# Mutating a nanobody against DksA

A glutamate on a helix of the target sits among the loops of a nanobody, accepting hydrogen bonds from its backbone. The target is the RNA polymerase-binding transcription factor DksA from Planctomycetales. Every structure and outcome here, and so every statement about binding, comes from computational prediction rather than measurement.

Target sequence: MPDKQFIATMKQVLLELECELTERLSHDIDAERPGIDSAVGRLSFIDAYQQHEMDLNTRRRSAAQLASVHGALARIEKGNYGICERCGQEIDPERLEYLPETPFCTDCNT

Starting nanobody: QVQLVESGGGLVQAGGSLRLSCTASGRTRLIIAMAWFRQAPGKEREFLATVGWILGKTYYMDSVKGRFTISRDKGKNTVYLQMDSLKPEDTAVYYCTAENYVTRNFPYWGQGTQVTVSS

In silico complex, binder last:
Amino acid sequence: MPDKQFIATMKQVLLELECELTERLSHDIDAERPGIDSAVGRLSFIDAYQQHEMDLNTRRRSAAQLASVHGALARIEKGNYGICERCGQEIDPERLEYLPETPFCTDCNT
Amino acid sequence: QVQLVESGGGLVQAGGSLRLSCTASGRTRLIIAMAWFRQAPGKEREFLATVGWILGKTYYMDSVKGRFTISRDKGKNTVYLQMDSLKPEDTAVYYCTAENYVTRNFPYWGQGTQVTVSS
């Protein structure tokens, strides 16, 4: 069974991570799409479009990570944090240190 | 954001020792691991050692294993590199770096500290 002190430490990490990701997503809501009026030519428009696509991909990754963080916090509340949801074995503490939001051990990760 | 400041570099004779320090400030609660790299003139930056922030587990490149020791003090937000049995080949700028849970792959770097080992 995962150590009680380790789980408490990981809960604090997850809460801090939740706060950071929530802040990042709220700031991205205010960003405007690049307009044609801001382009100097076809090349300038392509550059602005590429930046917008990179921002969208970053937002998708942050949202996916936040969802996983919420799942991990729920598992702490239920008392099953650190148990692989696929095979039921204990997740290695080093893996949890690196990926605190993961529901799966290394062998079951998809 | 994390800011990193290295110190402890200098000139030392071969066979001597130095202890490098790196203090982190800013959003340090999101740090996963800290590491030391070095870069000699005309060479690529070389990984040396890393320590996991919560569990304290260490990993070393074979070239420095047994001579260099990485450690951390969570209370001071500081990582150390104890360098013993120094050789002229260890002459380089030494860099501290950190990885955090949001921006993986060591996105934060210090300015570096020079280590010079004379023969």
């Amino acid at each position: 069974m995962p150590d009680k002190q380790f789980i408490a430490t990981m809960k604090q990490v997850l809460l801090e991570l939740e706060c950071e990701l929530t802040e990042r997503l709220s700031h991205d809501i205010d960003a405007e799409r690049p307009g044609i009026d801001s382009a100097v030519g076809r090349l300038s428009f392509i550059d602005a479009y590429q930046q917008h696509e990179m921002d969208l991909n970053t937002r998708r990754r942050s949202a996916a990570q936040l969802a996983s963080v919420h799942g991990a916090l729920a598992r702490i509340e239920k008392g099953n944090y650190g148990i692989c949801e696929r095979c039921g074995q204990e997740i290695d503490p080093e893996r949890l240190e690196y990926l605190p939001e993961t529901p799966f051990c290394t062998d079951c990760n998809t | 954001q994390v800011q990193l400041v290295e110190s402890g570099g200098g000139l030392v004779q071969a066979g001597g020792s130095l202890r490098l320090s790196c203090t982190a400030s800013g959003r340090t609660r999101l740090i996963i691991a800290m590491a030391w790299f070095r870069q000699a003139p005309g060479k690529e930056r070389e990984f040396l050692a890393t320590v996991g922030w919560i569990l304290g587990k260490t990993y070393y490149m074979d070239s420095v294993k047994g001579r260099f020791t990485i450690s951390r003090d969570k209370g001071k937000n500081t990582v150390y590199l104890q360098m013993d049995s120094l050789k002229p080949e260890d002459t380089a700028v030494y860099y501290c770096t950190a990885e955090n849970y949001v921006t993986r792959n060591f996105p934060y770097w210090g300015q570096g500290t020079q280590v010079t080992v004379s023969s």

Numbering is sequential along each chain. That glutamate, Glu97, meets the binder's CDR2 loop, while CDR1 faces an acidic stretch of the target's first helix and CDR3 reaches between the two regions. Each mutant is made from, and compared with, the best design so far, called the incumbent.

## G52P

What does a rigid proline do in place of this CDR2 glycine? The predicted effect is neutral. Both residues only graze target Glu97, and although the binder settles differently, proline adds no interaction.

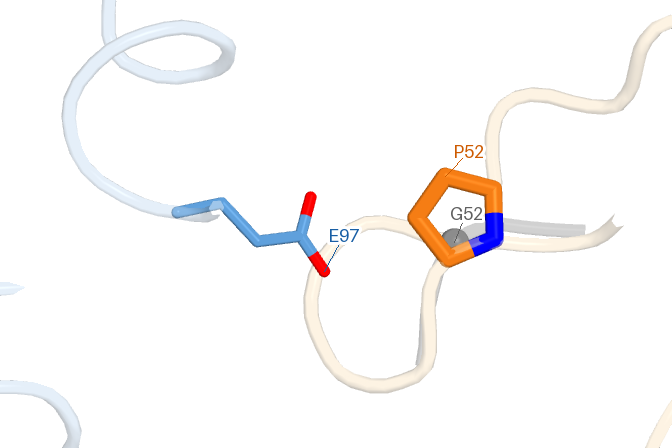
G52P beside target Glu97, with the old side chain gray, the new one orange and target residues blue, as in all close-ups. Only one of the repeated predictions is pictured each time, with dashes for its possible hydrogen bonds; a bond that most other predictions lack is treated as absent in the text.

## I54K

Can lysine replace isoleucine in CDR2? The result is a large predicted loss. Ile54 lies against target Phe6, Thr9, Met10 and Glu97, and its backbone hydrogen-bonds to Glu97. The mutant cannot be placed reliably, probably because this largely nonpolar patch accommodates a charge poorly.

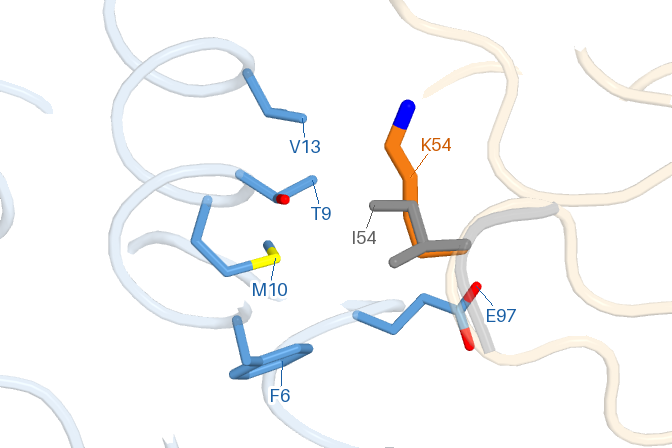
I54K, laid onto the earlier pose, near target Phe6, Thr9, Met10 and Glu97.

## W53R

How does arginine compare with this CDR2 tryptophan? It is predicted to strengthen binding, and W53R enters the incumbent. Either residue bonds to target Glu97 through its backbone, but the binder repositions and its Arg29 now touches target Gln12. Positive charge may suit this acidic surface, though Arg53 forms no salt bridge.

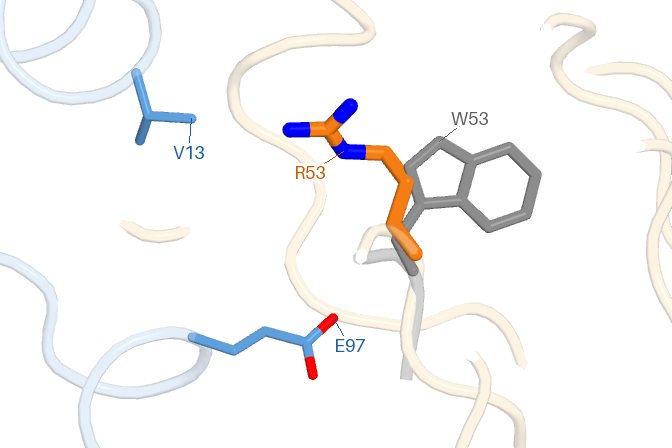
W53R near target Val13 and Glu97, with the old binder laid onto the new pose.

## K57R

Does it matter which basic residue occupies this CDR2 position? The swap is predicted to be neutral. Arginine, like lysine, rests against target Glu94 and forms a salt bridge with it. The binder moves, and its Arg27 loses a salt bridge to target Glu16, at no evident net cost.

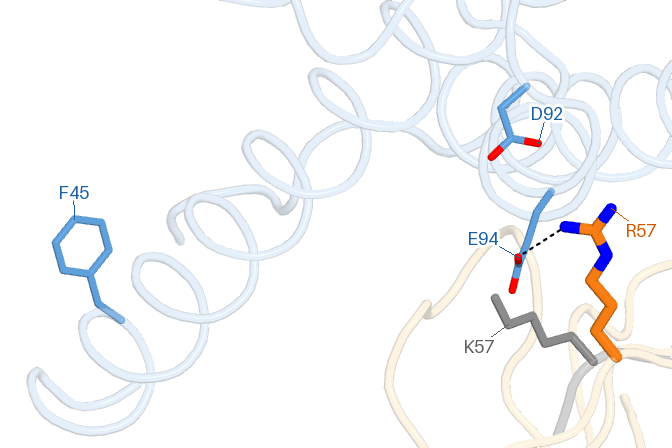
K57R with target Phe45, Asp92 and Glu94.

## Y101G

What if this CDR3 tyrosine loses its side chain? Glycine is predicted to destabilize the complex severely. Binder Tyr101 nestles against target Val13, Leu17 and Pro100, with hydrogen bonds to Gln65 and Glu97. No dependable binding arrangement emerges for the mutant, which suggests the ring is an anchor, though glycine may also loosen the loop.

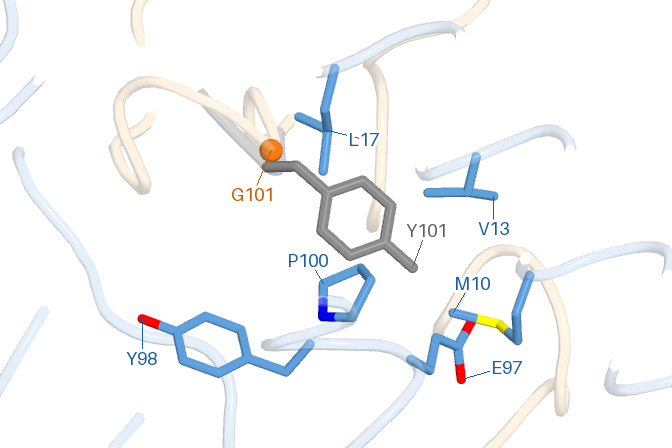
Y101G among target Val13, Leu17, Glu97 and Pro100.

## L30T+P107E

How do threonine in CDR1 and glutamate in CDR3 fare together? Their predicted effect is negative. Leu30 covers target Glu16, Leu17 and Glu20, whereas Thr30 only brushes the glutamates. Glu107 skims target Arg24, where proline had no lasting contact.

As the binder shifts, its Val102 gains target Glu20, but its Arg29 and Ile54 leave Gln12 and Met10, respectively. This pair alone cannot show which mutation is responsible.

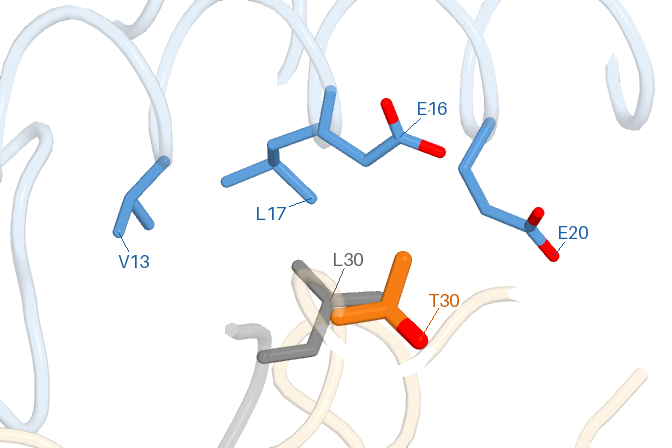
L30T, from the double mutant, with target Glu16, Leu17 and Glu20.

## R29P

Can proline stand in for this CDR1 arginine? Predicted binding is about unchanged. Arg29 touches target Gln12 and forms a salt bridge with Glu16, while proline simply lies against both. That salt bridge appears dispensable.

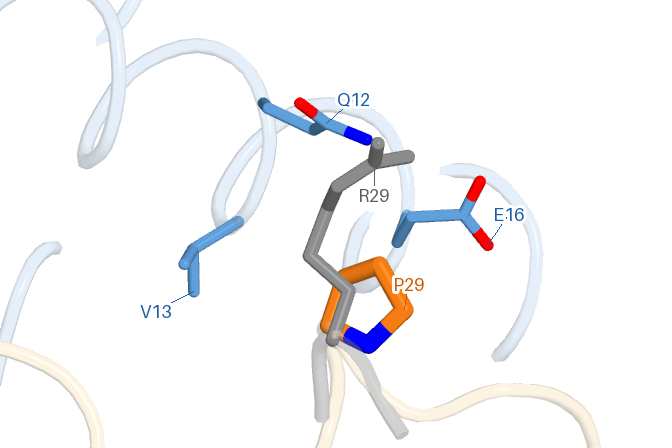
R29P beside target Gln12, Val13 and Glu16.

## K57T

What happens with a short, uncharged residue at this CDR2 position? Threonine is predicted to weaken binding. It touches target Phe45 but gives up lysine's packing and salt bridge with Glu94, which it is probably too short to reach.

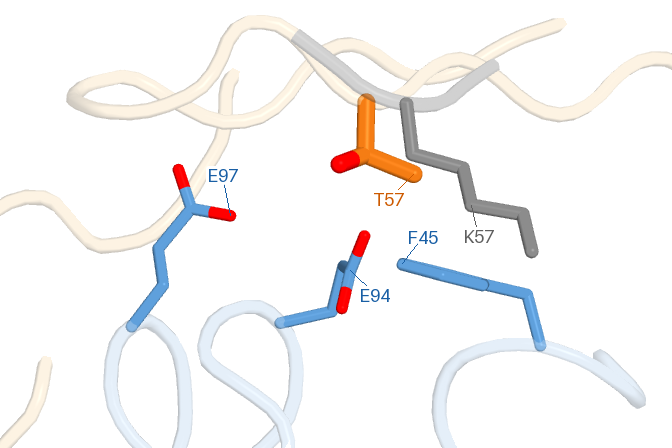
K57T with target Phe45, Glu94 and Glu97.

## G52S

What does a small hydroxyl side chain do in CDR2? It brings a predicted gain, and G52S joins W53R in the incumbent. Where glycine hardly meets target Glu97, serine hydrogen-bonds to it, and the binder adjusts its position. The hydroxyl, a donor that glycine and proline lack, is the likely reason.

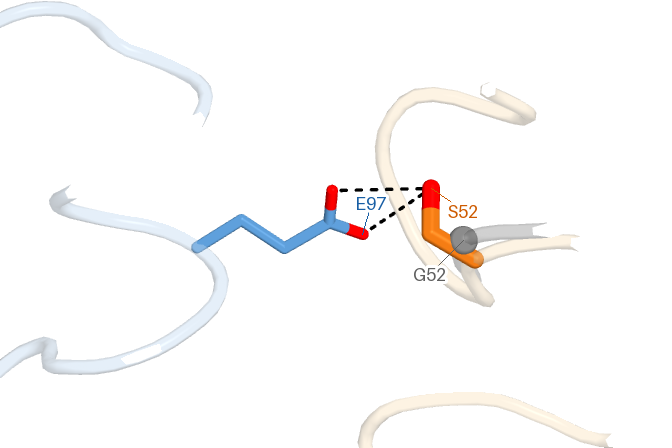
G52S beside target Glu97.

## L55F

How does an aromatic ring fare in place of this CDR2 leucine? It is predicted to be deleterious. Phenylalanine keeps leucine's contacts with target Phe6, Pro93, Glu94 and Glu97, including the backbone hydrogen bond to Glu97. However, binder Lys57 no longer lies against Glu94, so the ring may crowd its neighbor.

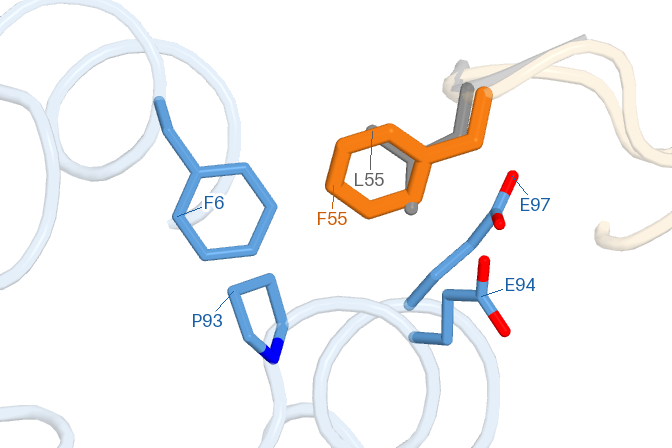
L55F with target Phe6, Pro93, Glu94 and Glu97.

## F106Y

Does adding a hydroxyl to this CDR3 ring matter? There is no appreciable predicted effect. Neither residue stays in contact with the target, so the hydroxyl has no lasting partner there.

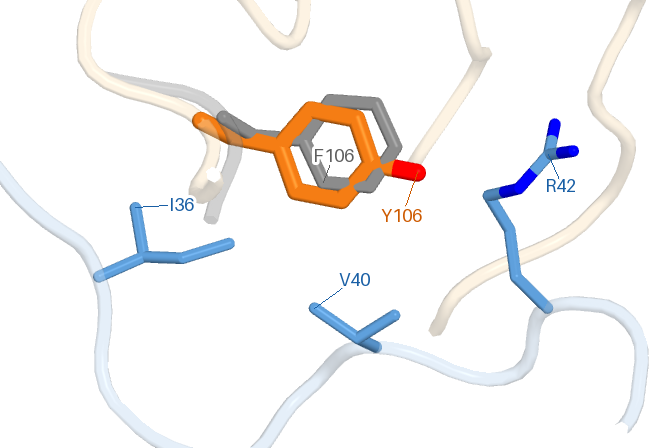
F106Y near target Ile36, Val40 and Arg42, with the old binder laid onto the new pose.

## I32F+R104H

What follows from placing rings in both CDR1 and CDR3? The pair is predicted to stabilize the complex, and the incumbent takes both mutations. Ile32 touches target Tyr98, while Phe32 spans Tyr98 and Glu97. His104 keeps arginine's hydrogen bond to the Tyr98 backbone and adds packing against that residue, but gives up a salt bridge to target Glu101.

Hydrogen bonds also disappear from binder Arg53 to target Glu97 and from binder Glu99 to target Tyr98. Better packing around Tyr98 plausibly outweighs these losses, though neither mutation can be credited alone.

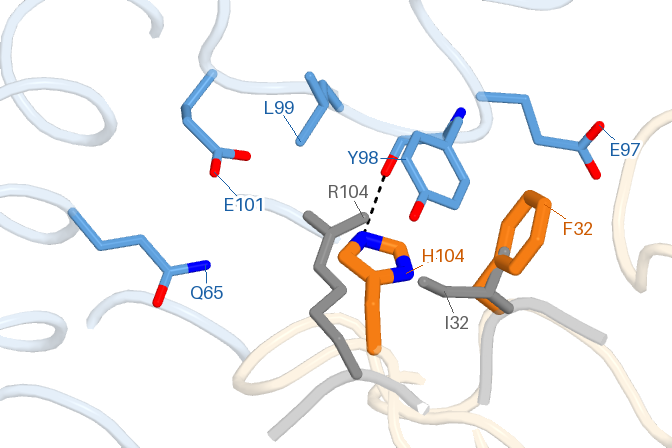
I32F+R104H around target Glu97, Tyr98 and Glu101.

## K57R

Does this CDR2 arginine behave differently in the updated incumbent? Its predicted effect is again neutral. It retains lysine's packing with target Glu94, this time without the salt bridge. Together with the threonine result, this suggests that reaching Glu94 matters more than that particular bond.

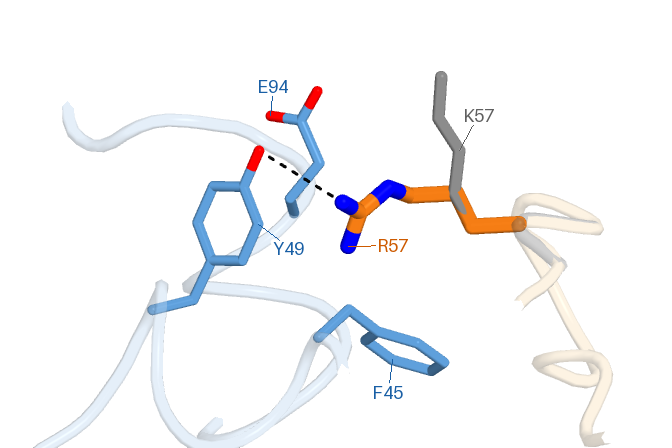
K57R near target Phe45, Tyr49 and Glu94, with the old binder laid onto the new pose.

## P107A

What does alanine do in place of the CDR3 proline? It yields neither a predicted gain nor a loss. Neither residue has a persistent target contact. Binder Arg27 gains a hydrogen bond to the backbone of target Glu16, without evident benefit.

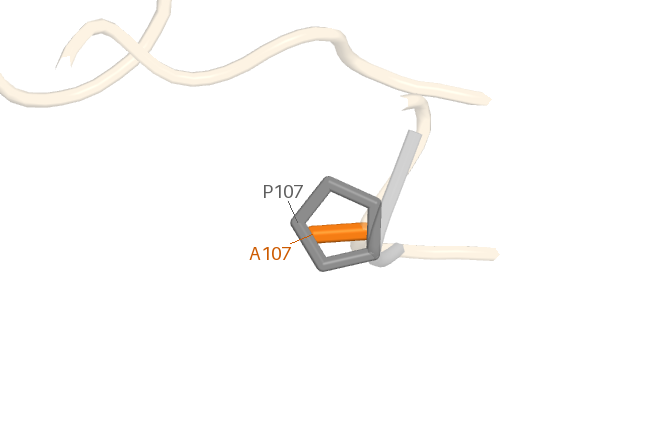
P107A, with no target residue close enough to be drawn.

## L55M

How does methionine compare with this CDR2 leucine? It is predicted to be neutral. Contacts with target Phe6, Pro93, Glu94 and Glu97 persist, as does the backbone hydrogen bond. A flexible chain seems to fit here more easily than phenylalanine's rigid ring.

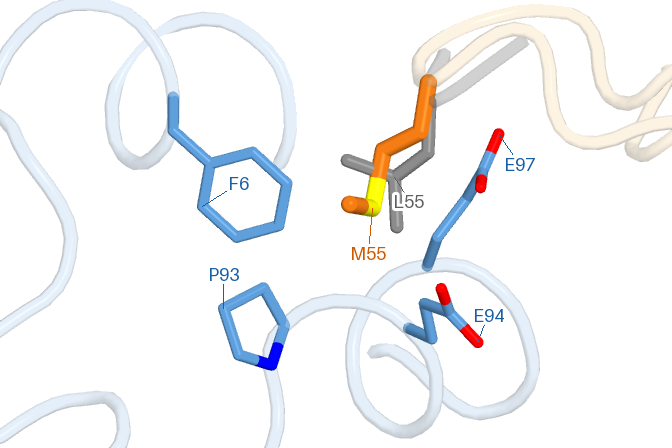
L55M with target Phe6, Pro93, Glu94 and Glu97, with the old binder laid onto the new pose.

## Y101R

Can arginine take over from this CDR3 tyrosine? The outcome is a predicted loss. Arginine still touches target Val13 and Leu17 and bonds to the Glu97 backbone, but loses Pro100 and the hydrogen bond to Gln65. Binder Arg53 regains its bond to target Glu97, while binder Leu30 leaves Leu17. Arginine's long chain probably fills part of the ring's space, which glycine cannot do.

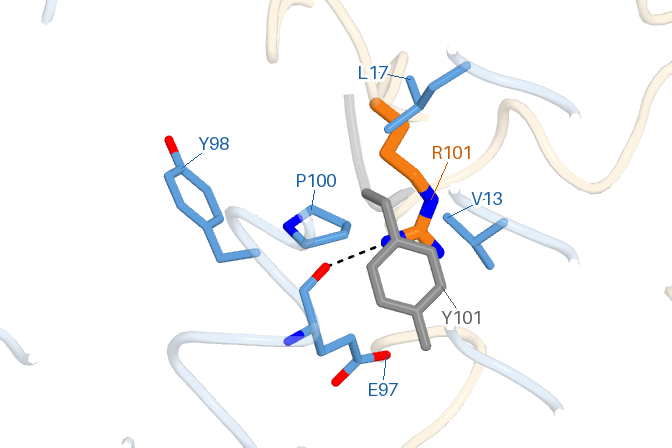
Y101R among target Val13, Leu17, Glu97 and Pro100.

## L30T

What does the CDR1 threonine do by itself? It is predicted to weaken binding. Of leucine's target partners, Glu16 remains while Leu17 and Glu20 are lost. Binder Arg27 also stops resting on target Glu20, and binder Arg29 leaves Gln12. Leucine's nonpolar bulk seems to seat the loop, and its removal could account for the L30T+P107E result.

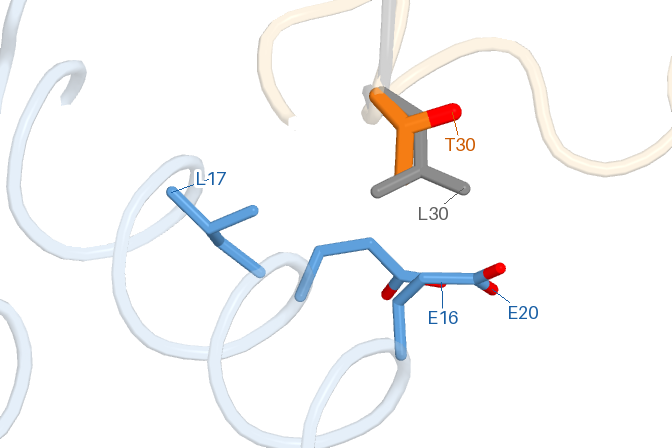
L30T with target Glu16, Leu17 and Glu20.

## V102L

Does a longer aliphatic side chain matter here in CDR3? Predicted binding stays about level. Valine touches target Arg24, whereas leucine meets Leu17, Glu20 and Leu21, and binder Gln1 gains a hydrogen bond to Glu20. The contacts do not explain why this brings no advantage.

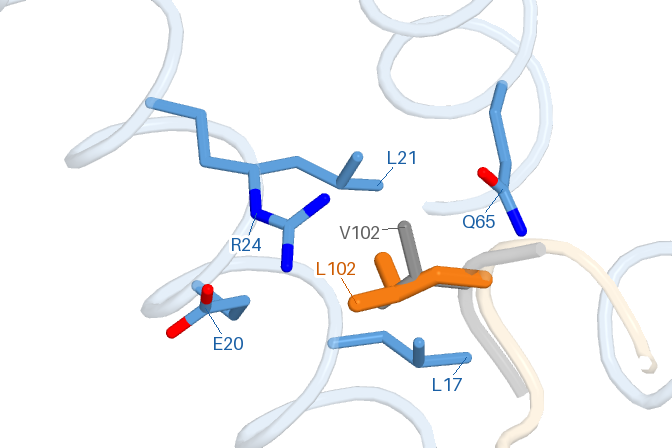
V102L with target Leu17, Glu20, Leu21 and Arg24.

## L30D

How does aspartate fare at this CDR1 position? The predicted effect is strongly negative. Leucine's packing with target Glu16, Leu17 and Glu20 vanishes, and a negative charge now sits near Glu20. Binder Arg27 loses its salt bridge to Glu16 and its packing with Glu20, and binder Arg29 leaves Gln12. Repulsion on top of lost packing would explain why aspartate costs more than threonine.

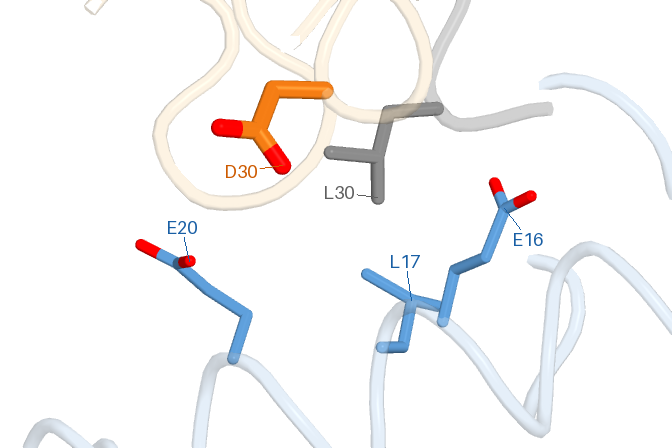
L30D facing target Glu16, Leu17 and Glu20.

## The resulting design

The best design carries I32F+G52S+W53R+R104H. It is predicted to bind far better than the starting nanobody, and its interface is modelled with confidence.

Final sequence: QVQLVESGGGLVQAGGSLRLSCTASGRTRLIFAMAWFRQAPGKEREFLATVSRILGKTYYMDSVKGRFTISRDKGKNTVYLQMDSLKPEDTAVYYCTAENYVTHNFPYWGQGTQVTVSS

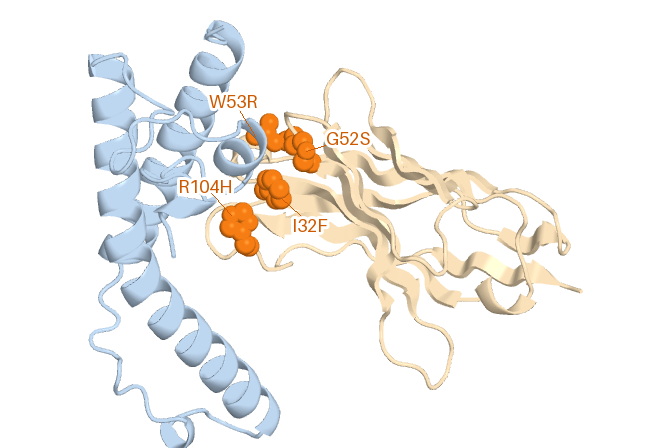
The final complex, with the target pale blue, the binder pale orange and side chains that differ from the start as orange spheres.

## What this target wants

The predictions favor nonpolar anchors in each binder loop: Leu30 against target Glu16, Leu17 and Glu20, Ile54 against Phe6, Thr9 and Met10, and the ring of Tyr101 against Val13, Leu17 and Pro100.

Around target Glu97, they favor hydrogen bonds from binder Ser52 and the backbone of positions 54 and 55, with arginine over tryptophan at 53 and leucine or methionine at 55. Binder Phe32 and His104 are favored as a pair around target Tyr98, and a long lysine or arginine at 57 suits target Glu94. Binder Arg27 pairs with the acidic helix, though no mutant tests it. Binder positions 29, 102, 106 and 107 tolerate the single substitutions tried.

The predictions argue against a short polar or, especially, acidic residue at binder position 30, lysine at 54, phenylalanine at 55, threonine at 57, and glycine or arginine at 101. Acidic as this site is, positive charge is not expected to make up for a lost nonpolar anchor.